Side-chain preferences of a minibinder modelled against a SorC-family regulator

The starting design was an 81-residue minibinder that lay against its target through two strands, a helix and a long loop. The target was a putative SorC-family transcriptional regulator from Gammaproteobacteria, possibly a single domain of that protein. All structures and outcomes described here were computed, and none was measured in an experiment.

Target sequence: MALISAMNADGQCNYYDDVPLLLTRKIKAKYYQWPAPRYAQSADEYEMWCTNRLFRSVSGVAREADVIFVGIGPLGTQSPIFKDGFINQAQMDELTARGGIGEILGRFIDAQGDVVDSEINRMITSYDIRQSHCPRIAAACGEHKRPAILAALKGGWINGLVTDEHTARWLLTR

Starting binder sequence: DDDDETRPIYYIFNGIVYEEIDPDRYRSYDKNGNYIGETSDDVLDDALPDLTERQREKIREVLRALAELGFEDLDGDLIVS

Co-folded model of the target and the binder:
């Protein structure tokens, strides 16, 4: 098993608490850093990352997986993707205006689960889980994530979900 | 000190909701919220019977670890096996 964490444009990752380390130890996973920033800063940089040998190697680890677990994030000023500096206010405003309601590994989707038409989605370096044919299970909870969770199910991004009671009940009434 | 906030973990596979009562016991509900029944086996045997046992075991290990660590979600992380 492998756990793969993201980094922002400054090379920072989400290690402010022990959660990724504890989980890695518990499931005996190899720990990887995704070998590119979540978003490229230009088309030339995007091409450089996508053709890099280390990038292709770690992408291969993800592509060969026969089970995937993934998070789902909301969109908004309280969202981790905004607070951790992955996107700025102007980018968030554009995504919201185009119907964005959540993200999967930094790829923004609308209420139907379709990828939002924006430059930030064209510059994303993360693994695209839609190319996998294995179980794709989200672990996502809480009221603020519910619209994004529903969209991920509708769009076929995930075919399994681990969540809390209130979210499950909410989904059943949809 | 003792918040007995043992919350059932809920799984949704193929439109069926599974409420974990105990490690080997689940209640299931259809997509309309109607109670289907209870099983005393691992939810993955019922929910994902077409997977290999290796795939199911990997899923069990991750789900158990999430439950034991008290994590309700993942945040920007990708776990692959």
């Amino acid at each position: 098993m492998a756990l793969i964490s993201a980094m922002n444009a400054d090379g920072q990752c989400n290690y402010y608490d022990d959660v990724p380390l504890l989980l890695t130890r518990k499931i005996k996973a190899k720990y990887y850093q995704w070998p590119a920033p979540r978003y490229a800063q230009s088309a030339d940089e995007y091409e450089m990352w996508c053709t890099n040998r280390l990038f292709r190697s770690v992408s291969g680890v993800a592509r060969e997986a026969d089970v995937i677990f993934v998070g789902i994030g909301p969109l908004g000023t309280q969202s981790p993707i905004f607070k951790d500096g992955f996107i700025n206010q102007a980018q968030m405003d554009e995504l919201t205006a185009r119907g964005g309601i959540g993200e999967i590994l930094g790829r923004f989707i609308d209420a139907q689960g379709d990828v939002v038409d924006s430059e930030i989605n064209r510059m994303i370096t993360s693994y695209d889980i839609r190319q996998s044919h294995c179980p794709r299970i989200a672990a996502a909870c809480g009221e603020h994530k519910r619209p994004a969770i529903l969209a991920a199910l509708k769009g076929g991004w995930i075919n399994g979900l681990v969540t809390d009671e209130h979210t499950a009940r909410w989904l059943l009434t949809r | 000190d003792d918040d007995d906030e043992t919350r059932p973990i809920y799984y949704i596979f193929n439109g069926i909701v599974y409420e974990e009562i105990d490690p080997d016991r689940y209640r299931s509900y259809d997509k309309n919220g109607n109670y289907i029944g209870e099983t005393s086996d691992d939810v993955l045997d019922d929910a994902l019977p077409d997977l290999t046992e290796r795939q199911r075991e990997k899923i069990r290990e991750v789900l158990r670890a999430l439950a034991e660590l008290g994590f309700e979600d993942l945040d920007g992380d990708l776990i692959v096996s």

The binder's first strand paired through Tyr10 and Ile12 with the target strand carrying Leu161 and Thr163. Its second helix laid Ile59, Val62, Leu63, Leu66 and Leu69 across a largely hydrophobic target surface that included Leu23, Val67, Phe69 and Ile137. The following loop placed Leu74 against target Phe69, Val70 and Ala139, and binder residues 78 to 81 formed backbone hydrogen bonds with the target strands around Ile4 and Phe69. Each variant was made from, and compared with, the best design up to that point, called the parent sequence.

Tyr10Trp, in the binder's first strand, left the ranking about the same. Tryptophan kept the backbone hydrogen bond to target Thr163 and the packing against Thr163, Asp164, Glu165 and Ala168, and its larger ring also reached Arg169. The site evidently had room for either aromatic residue, but the edit was not adopted.

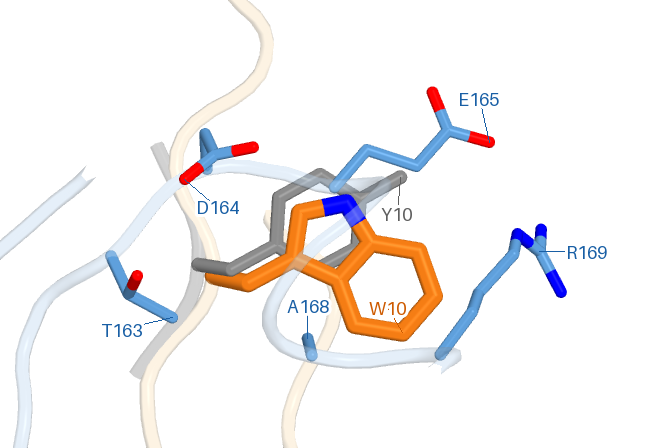
Tyr10Trp beside target Thr163, Asp164, Glu165, Ala168 and Arg169, with the old side chain gray, the new one orange and target residues blue. Throughout, dashed lines are the polar contacts of just the one model drawn; the text counts only contacts that most of the models share.

A variant combining Ile12Tyr in the same strand with Leu74Lys in the long loop ranked lower. Tyr12 still paired with target Leu161 and exchanged Ala168 for Leu153 and Leu171. Lys74, however, held no stable contact where leucine had packed and hydrogen-bonded, and the binder shifted on the target. A charged side chain was a plausible misfit for that hydrophobic site, although the two edits could not be separated.

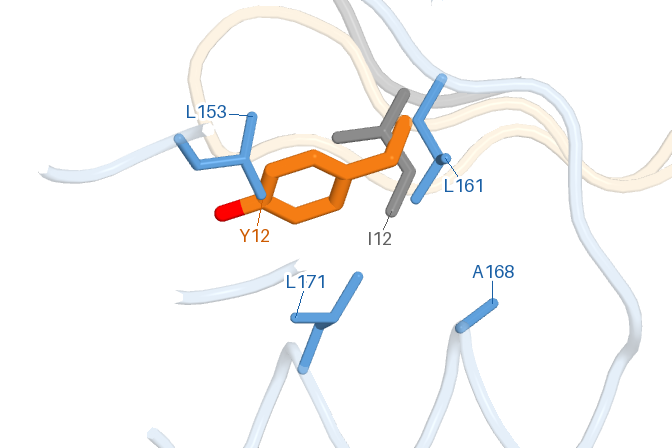
Ile12Tyr with target Leu153, Leu161, Ala168 and Leu171.

Predicted binding was weaker with Leu51Gly, in the loop before the second helix, together with Val80Thr in the C-terminal strand. Glycine gave up the leucine's packing on target Pro135. Threonine, similar to valine in shape, stayed against target Ala62 and Ala65 and added a hydrogen bond to the backbone of Ala2. Either the lost packing or a hydroxyl among nonpolar neighbours could have been responsible.

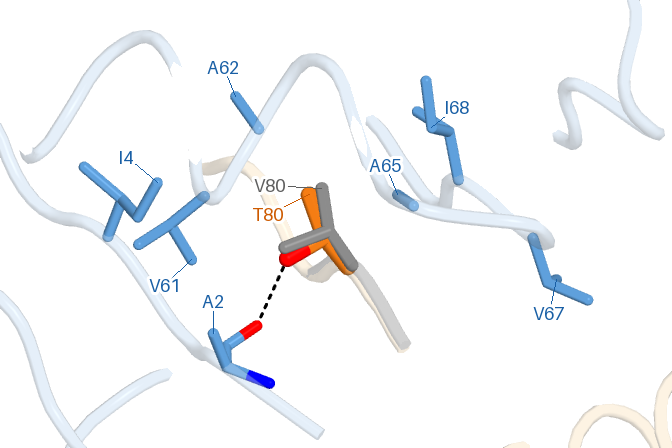
Val80Thr among target Ala2, Ile4, Val61, Ala62, Ala65, Val67 and Ile68.

With Gly33Tyr in a binder loop and Val80Ala, the modelled interface deteriorated. Tyr33 packed on target Arg169 and Leu172, where glycine had only grazed the latter. Ala80 kept its backbone bond to target Ala2 but no longer reached Ala62 or Ala65. Both replacements of Val80 thus accompanied a decline, which hinted at a preference for valine, though each came with a second edit.

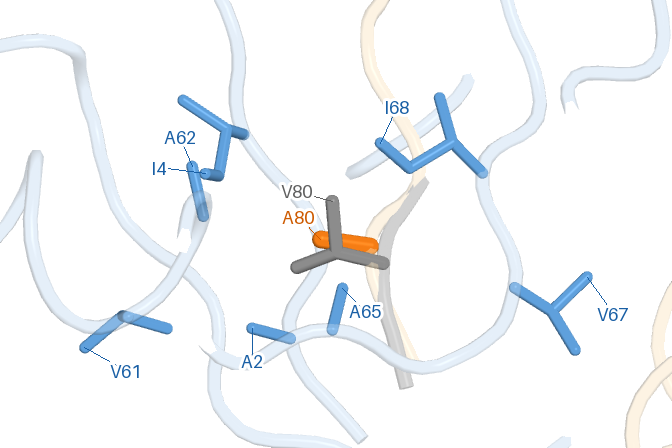
Val80Ala among target Ala2, Ile4, Val61, Ala62, Ala65, Val67 and Ile68.

Ile9Pro, in the first strand, made no appreciable difference to the ranking. Both side chains only brushed target Val162 and Thr163. Proline often disrupts strands because it lacks a backbone amide hydrogen, but it appeared to be tolerated just outside the paired segment. The parent sequence was kept.

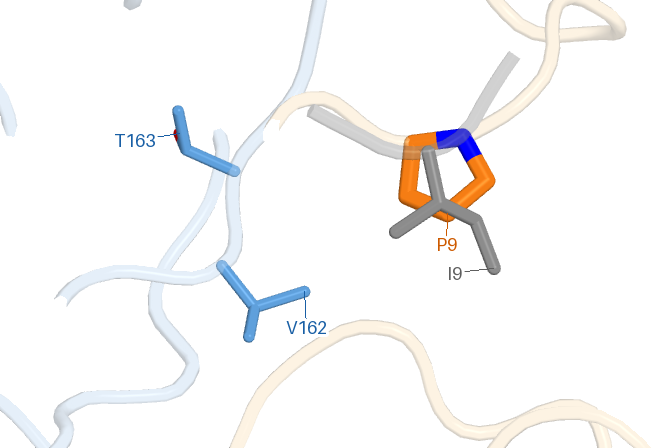
Ile9Pro near target Val162 and Thr163.

Leu69Trp in the second helix and Gly76Ile in the long loop together lowered the rank. Leucine had packed on target Leu22, Leu23 and Lys26, whereas the bulkier tryptophan touched only Leu22. Ile76 gained packing on target Val19, Val70 and Gly71 and a backbone bond to Gly71, at a position where glycine had made little contact. A poorly seated ring or the loss of glycine's flexibility may have outweighed these gains.

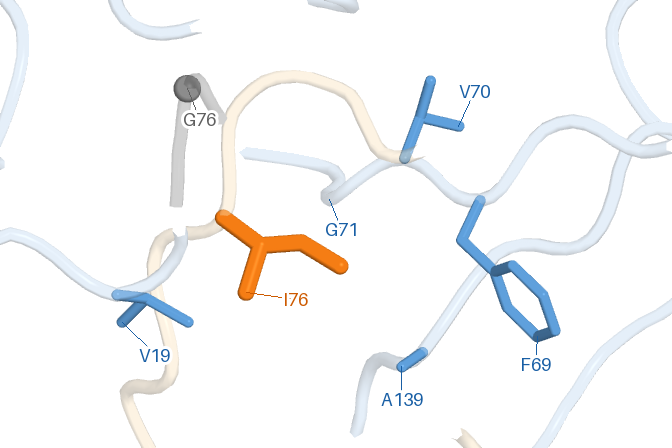
Gly76Ile with target Val19, Phe69, Val70, Gly71 and Ala139, the old binder superimposed on the new pose.

The loop edit Asp73Lys left predicted binding essentially unchanged and was not retained. Aspartate had formed a salt bridge with target Lys145, and lysine formed one with target Asp17 instead. With a partner of each sign within reach, this position seemed able to carry either charge.

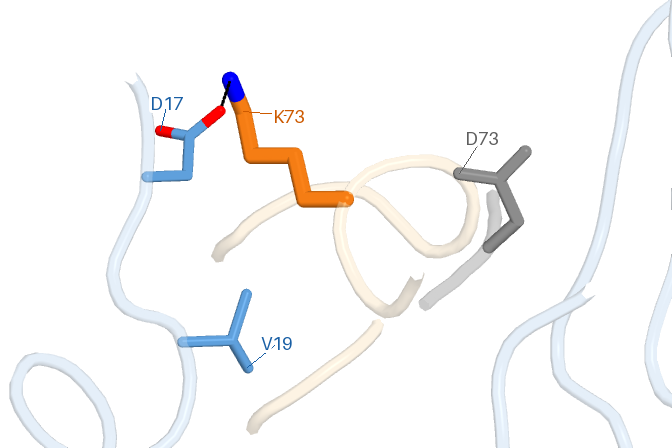
Asp73Lys near target Asp17 and Val19, the old binder superimposed on the new pose.

At the neighbouring position, Leu74Ser weakened predicted binding. The leucine's packing on target Phe69, Val70 and Ala139 disappeared, along with its backbone bond to Ala139, and serine made only glancing contact with target Val19 and Lys145. As a single edit, this showed that position 74 mattered in its own right, probably because a small polar residue could not fill the hydrophobic site.

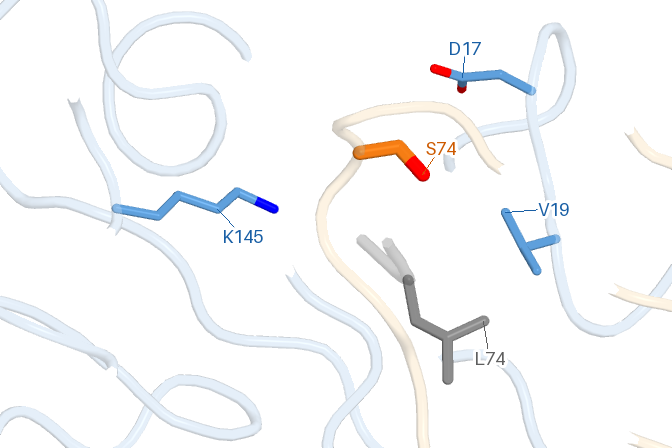
Leu74Ser near target Asp17, Val19 and Lys145, the old binder superimposed on the new pose.

Leu74Arg also ranked below the parent sequence. Arginine lost the same contacts and lay loosely near target Pro80 and Lys145, so length alone did not substitute for leucine. Serine, arginine and the earlier lysine had all left the site, consistent with a need for a nonpolar side chain. Binder Gln55 lost contacts with target Asp66 and Val67 in each case, but it had also done so with Asp73Lys at no evident cost.

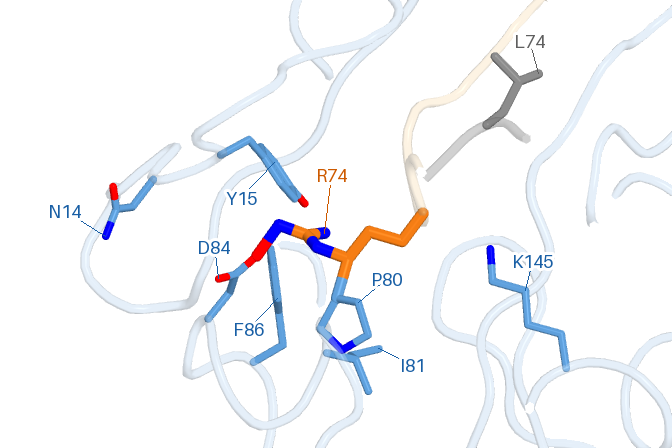
Leu74Arg with target Asn14, Tyr15, Pro80, Ile81, Asp84, Phe86 and Lys145, the old binder superimposed on the new pose.

The pairing of Asp30Phe in a loop with Ile59Tyr in the second helix ranked far lower. Position 30 remained in only marginal contact with target Leu172. Ile59 had sat against target Val67, Phe69 and Ile137, and tyrosine lost Val67 from that group. The visible change pointed to a ring that fitted less well than the compact isoleucine, though an effect of Phe30 could not be excluded.

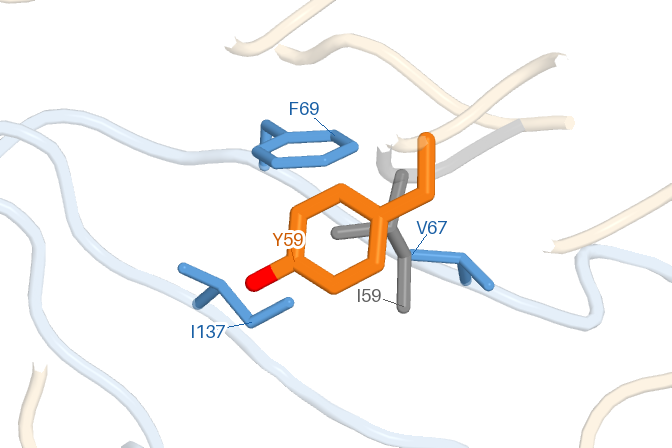
Ile59Tyr against target Val67, Phe69 and Ile137.

Ser81Tyr, at the binder's C-terminus, neither raised nor lowered the rank appreciably. Serine's side-chain hydrogen bond to target Asp66 gave way to ring packing on Met1 and Ile27, while the backbone now bonded to Asp66 as well as Val67. The exchange appeared roughly even, and serine was retained.

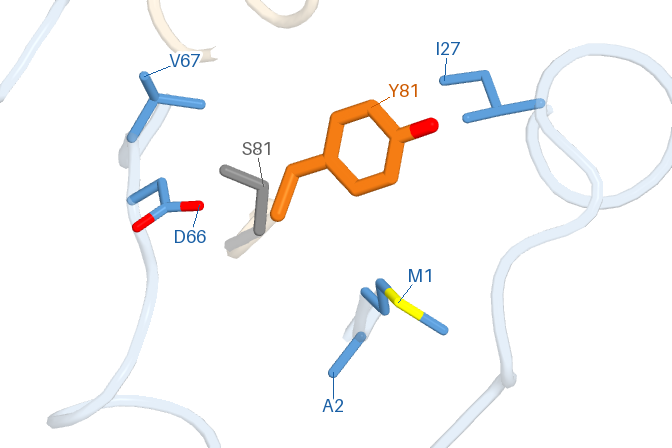
Ser81Tyr with target Met1, Ala2, Ile27, Asp66 and Val67.

When Tyr10Trp was combined with Glu72Pro in the long loop, the modelled interface improved, and this variant became the parent sequence. Trp10 kept the backbone bond to target Thr163 and packed on Glu165, Ala168 and Arg169. Glu72 had only skimmed the target, whereas Pro72 packed on its Val19. The loop rearranged around it: binder Phe71 moved from target Val19 to Val162, and Leu74 gained Val19 while losing its backbone bond to Ala139. Because Tyr10Trp alone had been neutral, the gain probably came from the proline or from the combination. Proline may have stiffened the loop while presenting a nonpolar surface, but it was not tested alone.

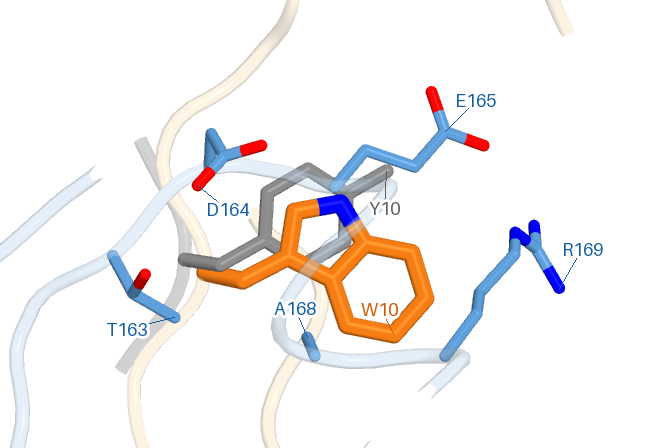
Tyr10Trp beside target Thr163, Asp164, Glu165, Ala168 and Arg169.

Lys58Phe, in the second helix, ranked level with this new parent sequence and was set aside. Lysine had packed on target Met1, and phenylalanine extended that contact to Val67 and Phe69. Binder Val62 lost its own contact with Met1, so the ring may have redistributed hydrophobic packing more than it added to it.

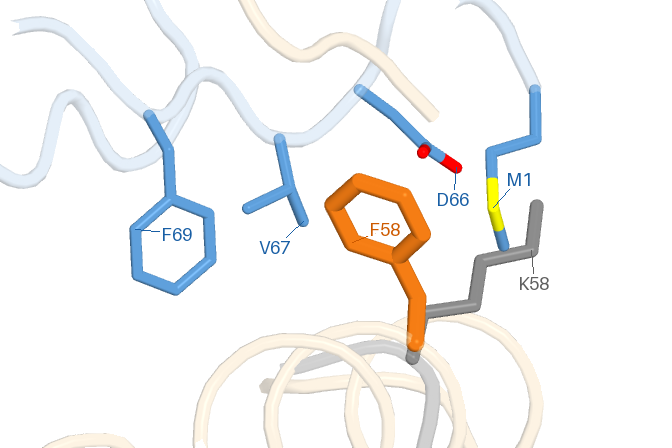
Lys58Phe with target Met1, Asp66, Val67 and Phe69.

Predicted binding was far weaker with Ile59Lys, one residue further along the helix. Lysine retained target Ile137 but lost Val67 and Phe69, and binder Leu63 lost its packing on target Val162. This single edit established the sensitivity of position 59. The likely cause was the loss of close nonpolar packing, made worse by a charge in a patch that offered no partner for it.

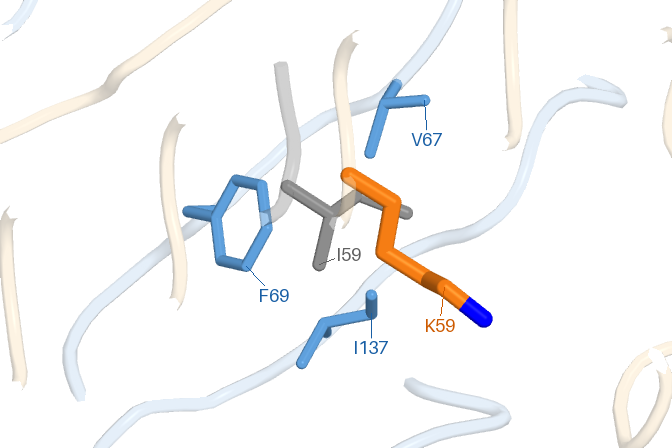
Ile59Lys against target Val67, Phe69 and Ile137.

The modelled interface deteriorated with Val62Tyr, on the same face of the helix. Tyrosine stayed on target Phe69 but exchanged Met1 for Leu23. Elsewhere, binder Phe71 lost target Val162, and Ser81 lost a hydrogen bond to the backbone of target Val67. The ring was probably too large for the space valine had occupied and disturbed the surrounding fit.

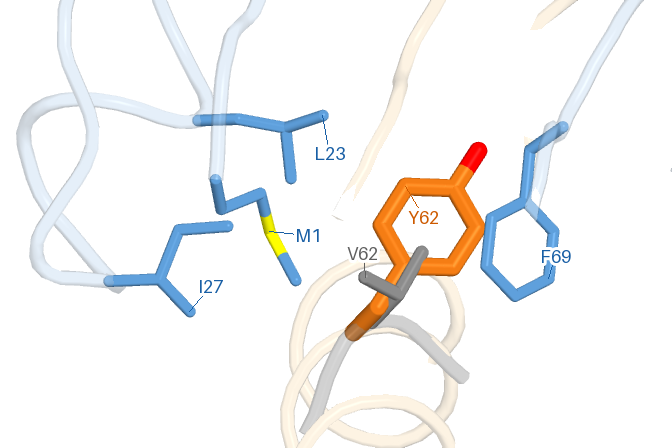
Val62Tyr with target Met1, Leu23, Ile27 and Phe69.

Glu19Lys, in the binder's second strand, ranked lower. Glutamate had made only slight contact with target Arg169, but lysine brought a positive charge close to that arginine. Repulsion was the simplest explanation, suggesting that charge could matter even where a residue contributed almost no packing.

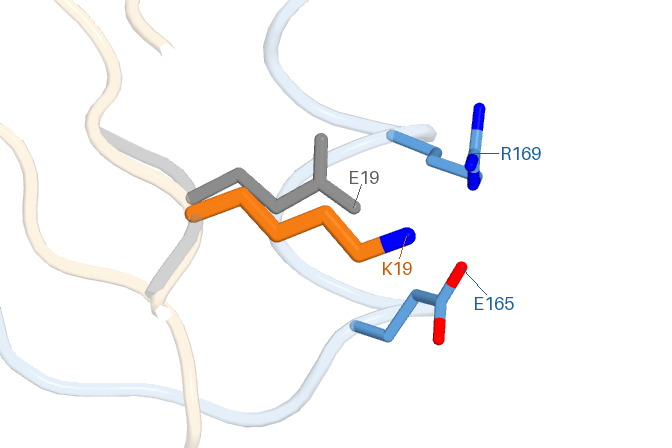
Glu19Lys near target Glu165 and Arg169.

Asp1His at the N-terminus, made together with Ile59Tyr, gave much weaker predicted binding. His1 had no persistent contact, but the aspartate had scarcely reached target Glu165 in any case. Tyr59 packed on target Val67 and Phe69 and this time lost Ile137. A large decline had now accompanied tyrosine with two different partner edits, and in neither model did it span the whole patch covered by isoleucine. Position 59 was therefore the likelier cause.

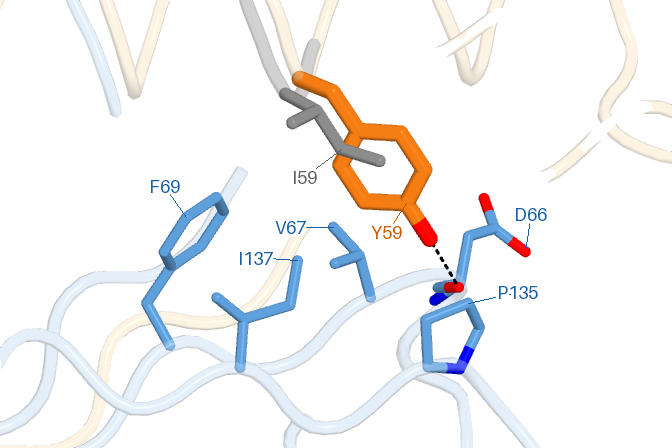
Ile59Tyr with target Asp66, Val67, Phe69, Pro135 and Ile137.

Val17Thr, in the second strand, ranked higher and replaced the parent sequence. Threonine packed on target Leu172 just as valine had, so the contacts did not explain the gain. Both residues are β-branched and suit strands, and the hydroxyl may have been better suited to a partly exposed position, but this remained conjecture.

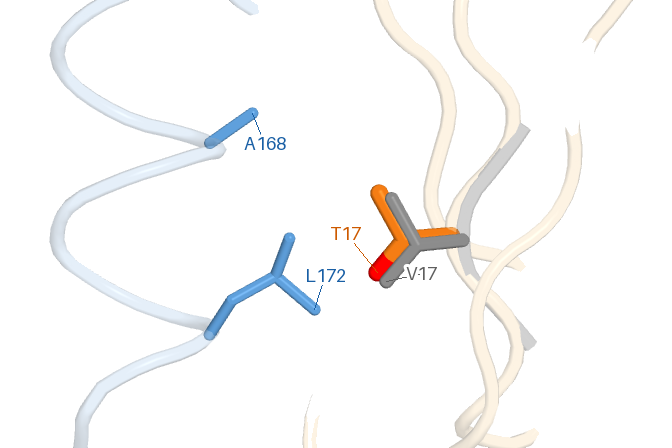
Val17Thr near target Ala168 and Leu172.

The best design overall carried Tyr10Trp, Val17Thr and Glu72Pro. It ranked far above the starting design, and its interface was predicted with confidence.

Final binder sequence: DDDDETRPIWYIFNGITYEEIDPDRYRSYDKNGNYIGETSDDVLDDALPDLTERQREKIREVLRALAELGFPDLDGDLIVS

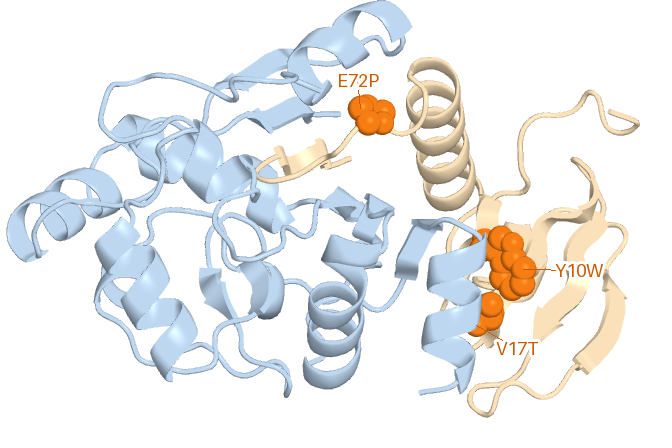
The whole final complex, with the target pale blue, the binder pale orange and the side chains that differ from the start shown as orange spheres.

Taken together, the predictions favored a binder that paired with the target's strands and covered the hydrophobic surface between them with closely fitting aliphatic side chains. The clearest preferences were for isoleucine at binder position 59, against target Val67, Phe69 and Ile137, for a small nonpolar residue such as valine at 62, against Met1 and Phe69, and for leucine at 74, against Val19, Val70 and Ala139. Proline at 72, in company with tryptophan at 10, was preferred beside target Val19, and threonine at 17 beside target Leu172. Backbone pairing through binder residues 10, 12 and 78 to 81 persisted in the best design. Support for keeping Ile12, Leu51, Leu69, Gly76 and Val80 was less direct, since they were changed only in pairs.

The models were indifferent to the substitutions tried at binder positions 9, 58, 73 and 81, and additional contacts alone did not ensure a higher rank. They disfavored lysine or a bulky ring at 59, tyrosine at 62, polar or charged side chains at 74, and a positive charge at 19 facing target Arg169.